# Fitting a minibinder to a lithostathine-like protein

The starting design is a 64-residue minibinder that lays its four strands and neighbouring loops against a lithostathine-1-alpha-like protein from skates (Rajidae). The structures here are computed, and each mutation's effect is inferred from them, not measured.

Target: MPAASYTKDNVFIRAEKTWIEAQNFCRVEHSDLVSIQSLEENALVAQVLQSDMPAWIGLFNRHQSEYSWMWANGDEFIYSNWDNFYPMDYATMSVCVIMLNGRWKDVPCDFKFSFVCYRG

Starting binder: MRRRRRARLFSFRFRVGGRRIEIVAAVKEIPSDDDNTIVYQVDIFVNVDDRGWFITTIYVYVPR

Predicted starting complex, target first:
């Protein structure tokens, strides 16, 4: 009996990498940086993370157009769980998204954090 | 005048004991309940040898 046909296996990778490096790792080892499409999916991703440890998720904005948030794996951007008053919308730079304590923050993509891949 | 709600980054770089330290403040004007007060949200990140940490959020209240 199918019970969570849309549930992906989330894999927390404790290796500090830039967002691009993390995406490359996920694409070689798994499928991609995690995509989050619902509150339930957000909770599942939060469950694999350690408390107070930020981790890249697959959301980014190239900042070449208005507020074009995109998932690394190509999923449609339909759900968000931004932290208070996020996104910060940094001027003149591409930004990437971390999860910290279940909520999202946009930060410079060249910071190094642990990250979450999904395994399809 | 156009209202701008973009965050600005300020960074301060130095070395301590051979480690590279960068303190990054992300500053954004956020909505205020008081028309006579501007509220800034300030998120503090630190990089130690390029490893990132989120430290805290500070709210700064400024008379208009």

Binder residues R6, A7, L9, A26, K28, I30, P31 and Q41 follow a target loop running from N84 to M93. Binder D43 pairs with target K105, while binder V24, F45 and N47 gather around target F111. On the binder's fourth strand, G52 hydrogen-bonds to the backbone of target K112, and F54 rests on target L100 and K105.

Each step mutates the best design so far, called the parent.

## Along the target loop and around F111

Step 1, K28T with D50Y, appears to impair predicted binding severely. In the parent, binder K28 reaches from strand 2 to hydrogen-bond with the backbone of target F85 and P87, and lies against M88. Binder D50, in a loop, touches target K112. Threonine probably cannot reach as lysine does, but the variant has no reliable pose in which to check.

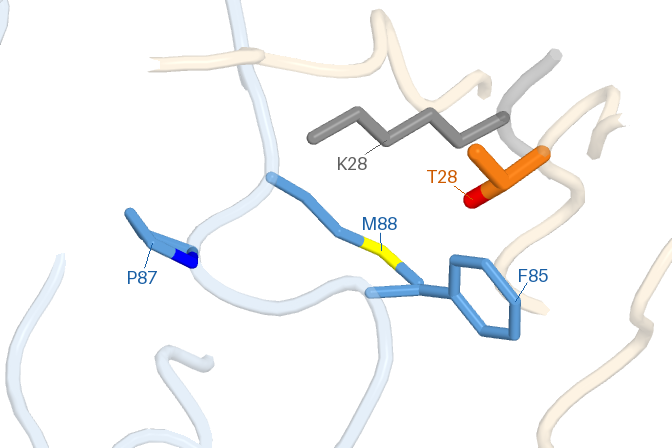
Binder K28T near target F85, P87 and M88, with the old side chain gray, the new one orange and target residues blue. These views use one predicted model apiece and draw its polar contacts as dashes; the text follows the consensus of the predictions, so the two can differ.

With R6K and F54Y in step 2, the binder is predicted to hold the target less firmly. Binder R6 touches target A91, and lysine keeps its charge. Tyrosine adds a hydroxyl where binder F54 meets target L100 and K105. Both changes are conservative, and with the placement uncertain, the contacts offer no explanation.

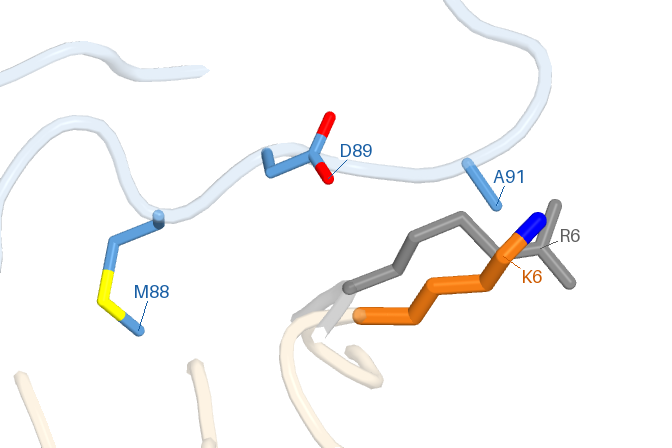
Binder R6K beside target M88, D89 and A91.

Step 3 tries K28S with D50Y, which greatly weakens predicted affinity. Serine, like threonine, seems too short for the backbone bonds of binder K28. The pose is again unresolved, and since steps 1 and 3 share D50Y, the tyrosine could equally be responsible.

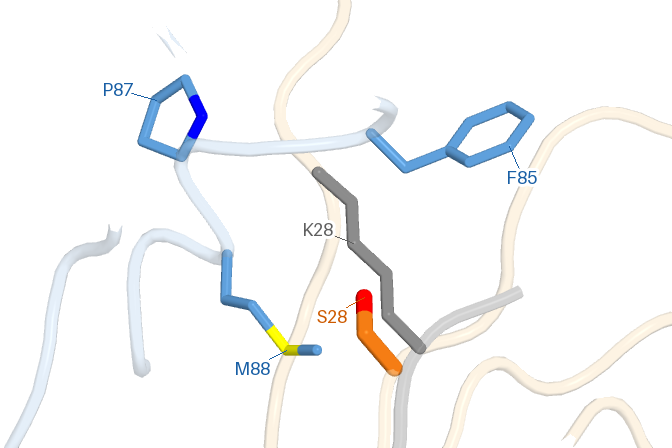
Binder K28S with target F85, P87 and M88.

In step 4, L9V with A26I places below the parent in modelled binding. Binder L9, on strand 1, touches target Y90 and M93, and binder A26 also meets Y90. Shortening one side chain and enlarging the other may spoil their shared fit, though no dependable pose shows this.

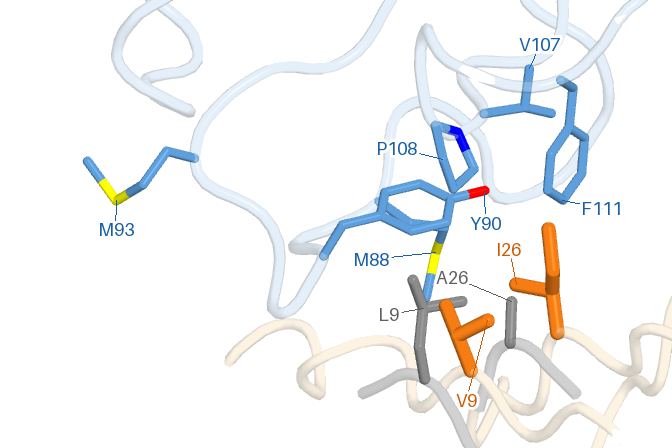
Binder A26I and L9V among target M88, Y90, M93, V107, P108 and F111.

The predicted affinity of step 5's variant, I30Y with D50R, comes out far behind. Binder I30 is a loop residue resting on target F85, and tyrosine is bulkier. Arginine at binder position 50 could repel target K112, but the variant cannot be placed with certainty.

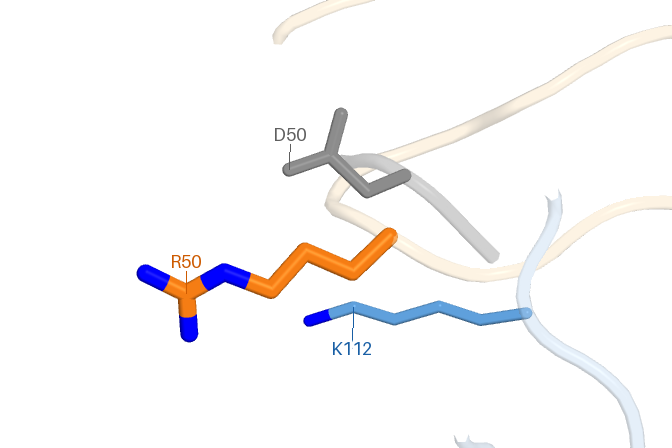
Binder D50R near target K112, with the variant laid onto the parent's pose.

Step 6, I30T with F45L, appears to impair modelled binding. Threonine offers target F85 less nonpolar surface, and leucine removes the ring that binder F45, on strand 3, sets against target V107 and F111. Thinner packing is a plausible cause, with no settled pose to support it.

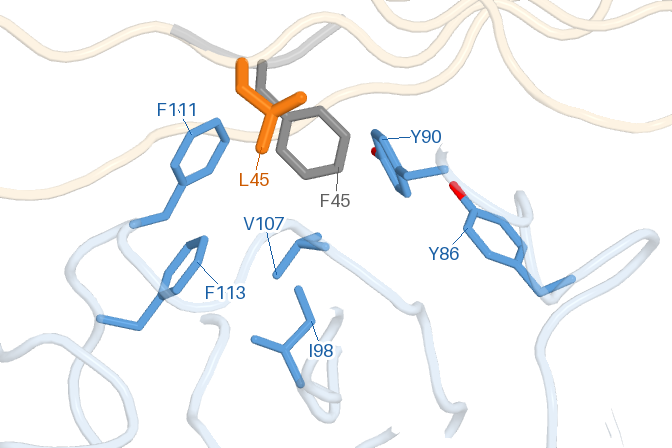
Binder F45L among target Y86, Y90, I98, V107, F111 and F113.

With L9Q and A26Q in step 7, the binder is expected to grip less firmly. Two nonpolar side chains beside target Y90 become amides, which are costly to bury without hydrogen-bond partners. That reading is tentative, as the variant's position is unclear.

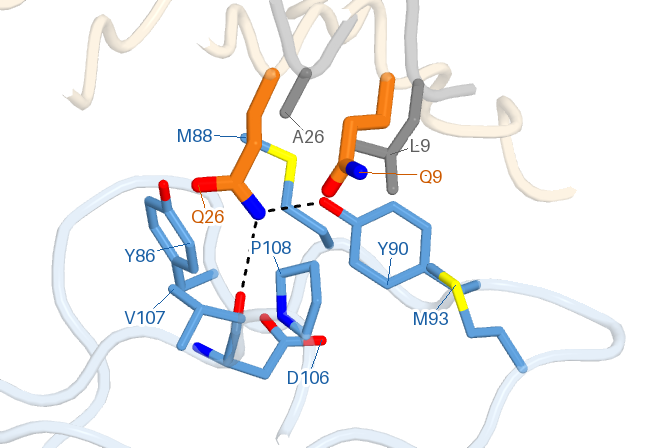
Binder A26Q and L9Q near target Y86, M88, Y90, M93, D106, V107 and P108.

Step 8 combines R6K with D43K and sharply weakens predicted affinity. Binder D43, on strand 3, hydrogen-bonds to target Y86 and forms a salt bridge with K105. Lysine would turn that attraction into repulsion, a likelier culprit than the mild change at position 6, although no trustworthy pose emerges.

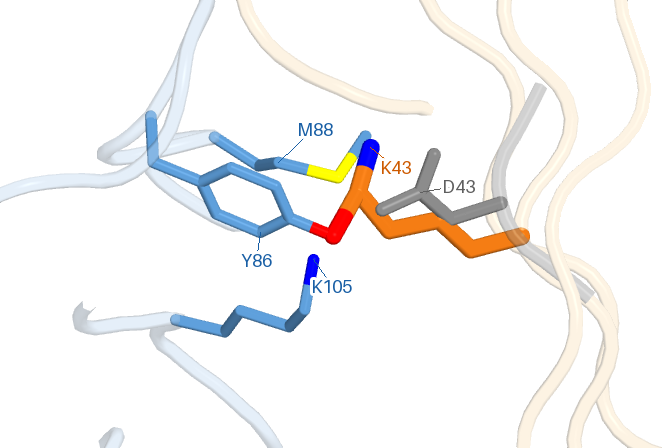
Binder D43K with target Y86, M88 and K105.

## The binder's strands against F85, Y86 and K112

In step 9, G52P places about level with the parent in predicted binding. Proline has no backbone NH, and the hydrogen bond to target K112 disappears. Its ring instead touches target E16, K112 and F113, while binder I55 picks up target P54 and F113. This packing may offset the lost bond, along with the loss of binder D43's salt bridge and binder Q41's hydrogen bond.

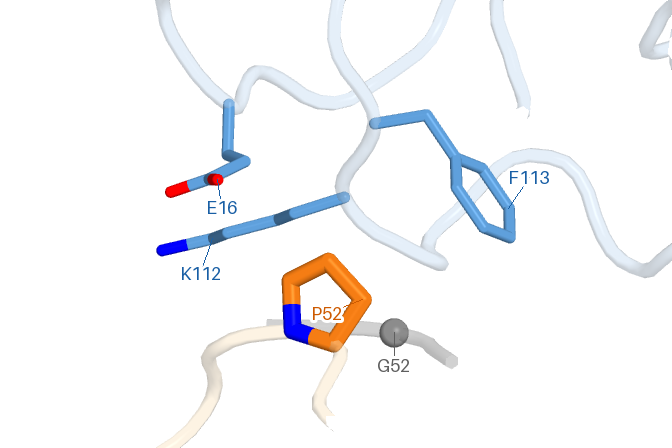
Binder G52P beside target E16, K112 and F113.

The computed affinity of Q41M, in step 10, comes out far ahead. Binder Q41, on strand 3, touches target F85 and hydrogen-bonds to the backbone of N84. Methionine gives up that bond but spreads across target F85, Y86 and M88, while binder A26 eases away from target Y90. A flexible, nonpolar chain apparently suits this greasy patch better than an amide does. The variant becomes the parent.

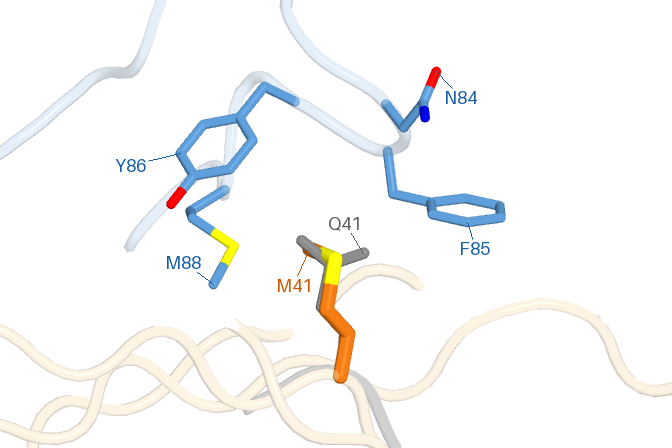
Binder Q41M with target N84, F85, Y86 and M88.

Step 11, A26L with G52A, appears to improve predicted binding. Binder A52 keeps glycine's backbone bond to target K112 and adds packing against F111 and F113. Binder L26, like the alanine before it, only grazes the target. Binder F45 gains target I98 and F113, while binder L9 leaves target Y90. The contacts point toward the new methyl group at 52, but neither mutation is tested alone. Both carry forward.

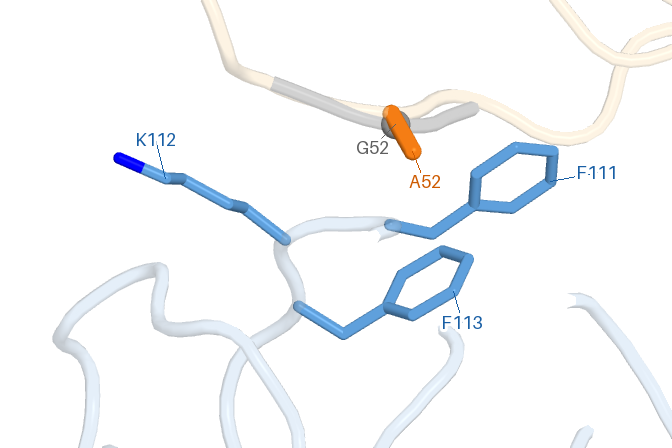
Binder G52A next to target F111, K112 and F113.

With K28T and D43L in step 12, the binder is predicted to hold on far less firmly, and its pose shifts. Binder T28 still touches target M88 but loses the bonds to the backbone of F85 and P87. Binder L43 merely brushes the target, with no hydrogen bond to Y86 or salt bridge to K105. These polar links probably help fix the binder's position.

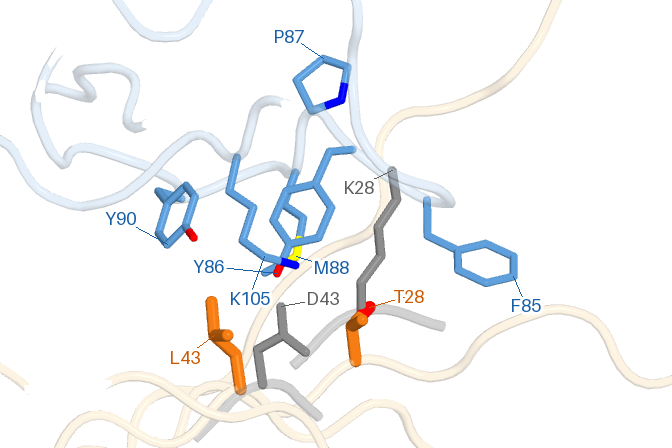
Binder K28T and D43L among target F85, Y86, P87, M88, Y90 and K105.

## The flanking loops and the fourth strand

Step 13 pairs R6Y with N47L and improves predicted affinity. Where binder R6 touches only target A91, tyrosine lies across D89, Y90 and A91. Binder L47 keeps asparagine's contact with target F111 but offers a nonpolar surface. Binder D50 gains a backbone bond to target K112, and binder R51 trades a salt bridge with target E16 for packing on K112. Either mutation could account for the gain, and both join the parent.

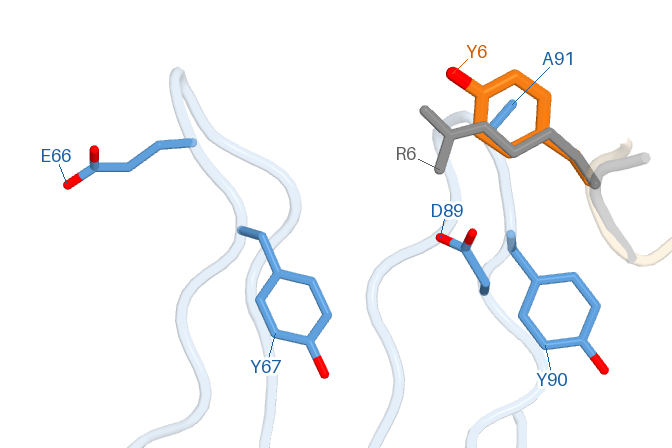
Binder R6Y near target E66, Y67, D89, Y90 and A91.

In step 14, F54E places below the parent in modelled binding. Glutamate might be expected to pair with target K105, yet it makes no lasting contact, and the packing on target L100 and K105 is gone. Binder A52 also loses target F111 and its bond to K112. The phenyl ring seems to help seat the fourth strand.

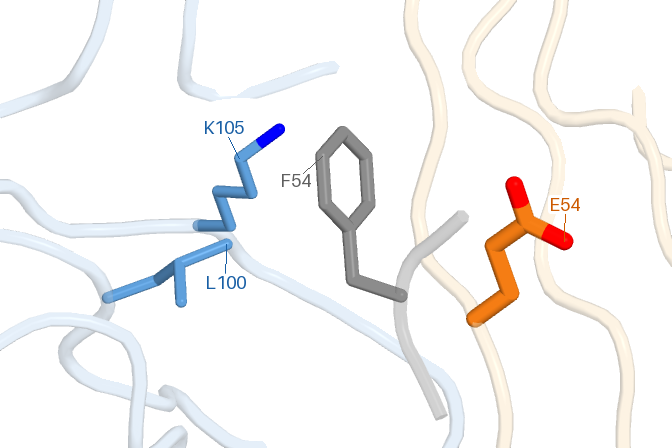
Binder F54E with target L100 and K105.

The predicted affinity of step 15's variant, K28L with D50W, comes out behind. Binder L28 packs against target F85 and M88, but its side chain cannot hydrogen-bond. Binder W50 retains the aspartate's contacts with target K112, though neighbouring binder R51 loses its own. The missing lysine bonds are the likelier cause, without being isolated.

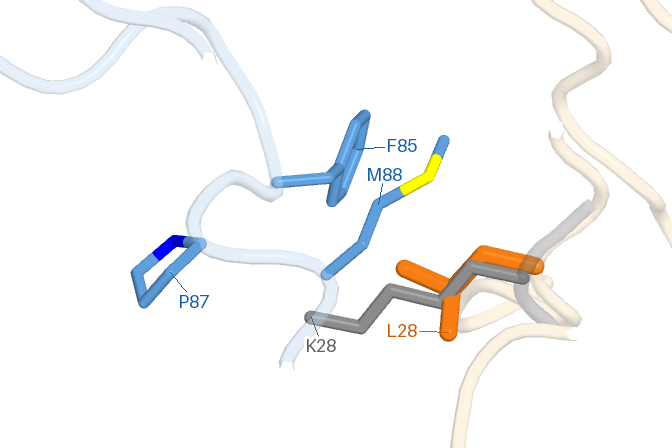
Binder K28L beside target F85, P87 and M88.

Step 16, V27T with A52V, appears to impair predicted binding. Binder position 27, on strand 2, scarcely meets target M88 either way. Binder V52 still touches target F111 and F113, but binder positions 50 and 52 both lose their backbone bonds to target K112. Branched valine may crowd the backbones apart. Proline was tolerated without the bond at 52 in an earlier parent, so that loss alone may not explain the result.

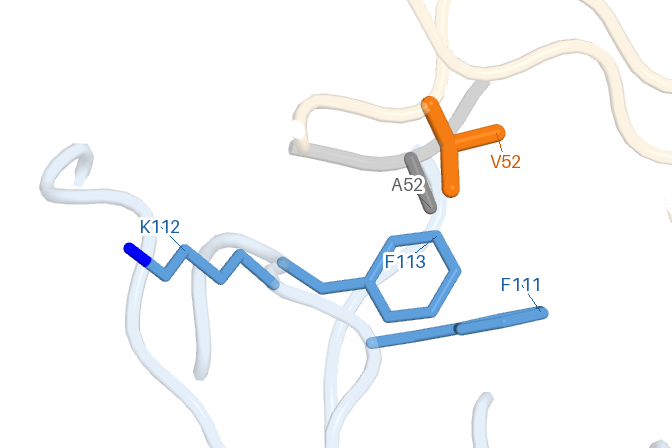
Binder A52V with target F111, K112 and F113.

## What the target wants

The best design is step 13's, carrying R6Y, A26L, Q41M, N47L and G52A. It is predicted to bind far better than the start, with a confidently modelled interface.

Final binder: MRRRRYARLFSFRFRVGGRRIEIVALVKEIPSDDDNTIVYMVDIFVLVDDRAWFITTIYVYVPR

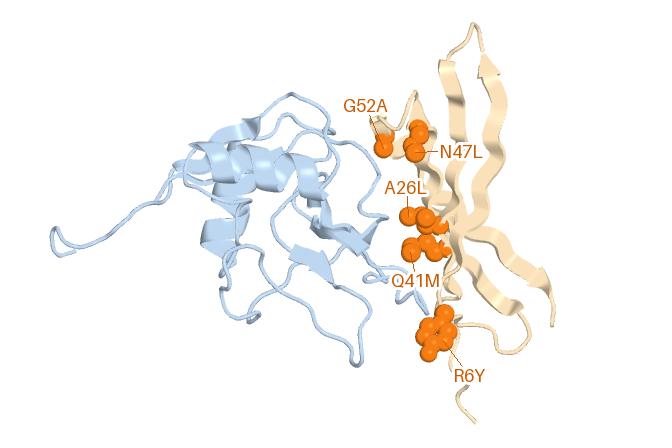
The final complex, with the target pale blue, the binder pale orange and side chains that differ from the start as orange spheres.

The predictions favor nonpolar cover for the target's aromatic residues. The clearest case is methionine at binder position 41, against target F85 and Y86. They also favor phenylalanine at 54 for target L100 and K105. With less certainty, since these changed only in pairs, they favor tyrosine at 6 along target D89 to A91, leucine at 9 and 26, isoleucine at 30, and phenylalanine at 45 with leucine at 47 around target F111. At binder position 52, a small alanine packs while preserving the backbone bond to target K112.

Amid that packing, the predictions favor two polar anchors: binder K28 for the backbone of target F85 and P87, and binder D43 for target Y86 and K105. Every variant replacing either is predicted to bind less well, as is every variant replacing binder D50, though always alongside a second mutation. The changes to avoid in the binder are removing those anchors, placing an acid at 54 and, more tentatively, putting valine at 52 or glutamines at 9 and 26.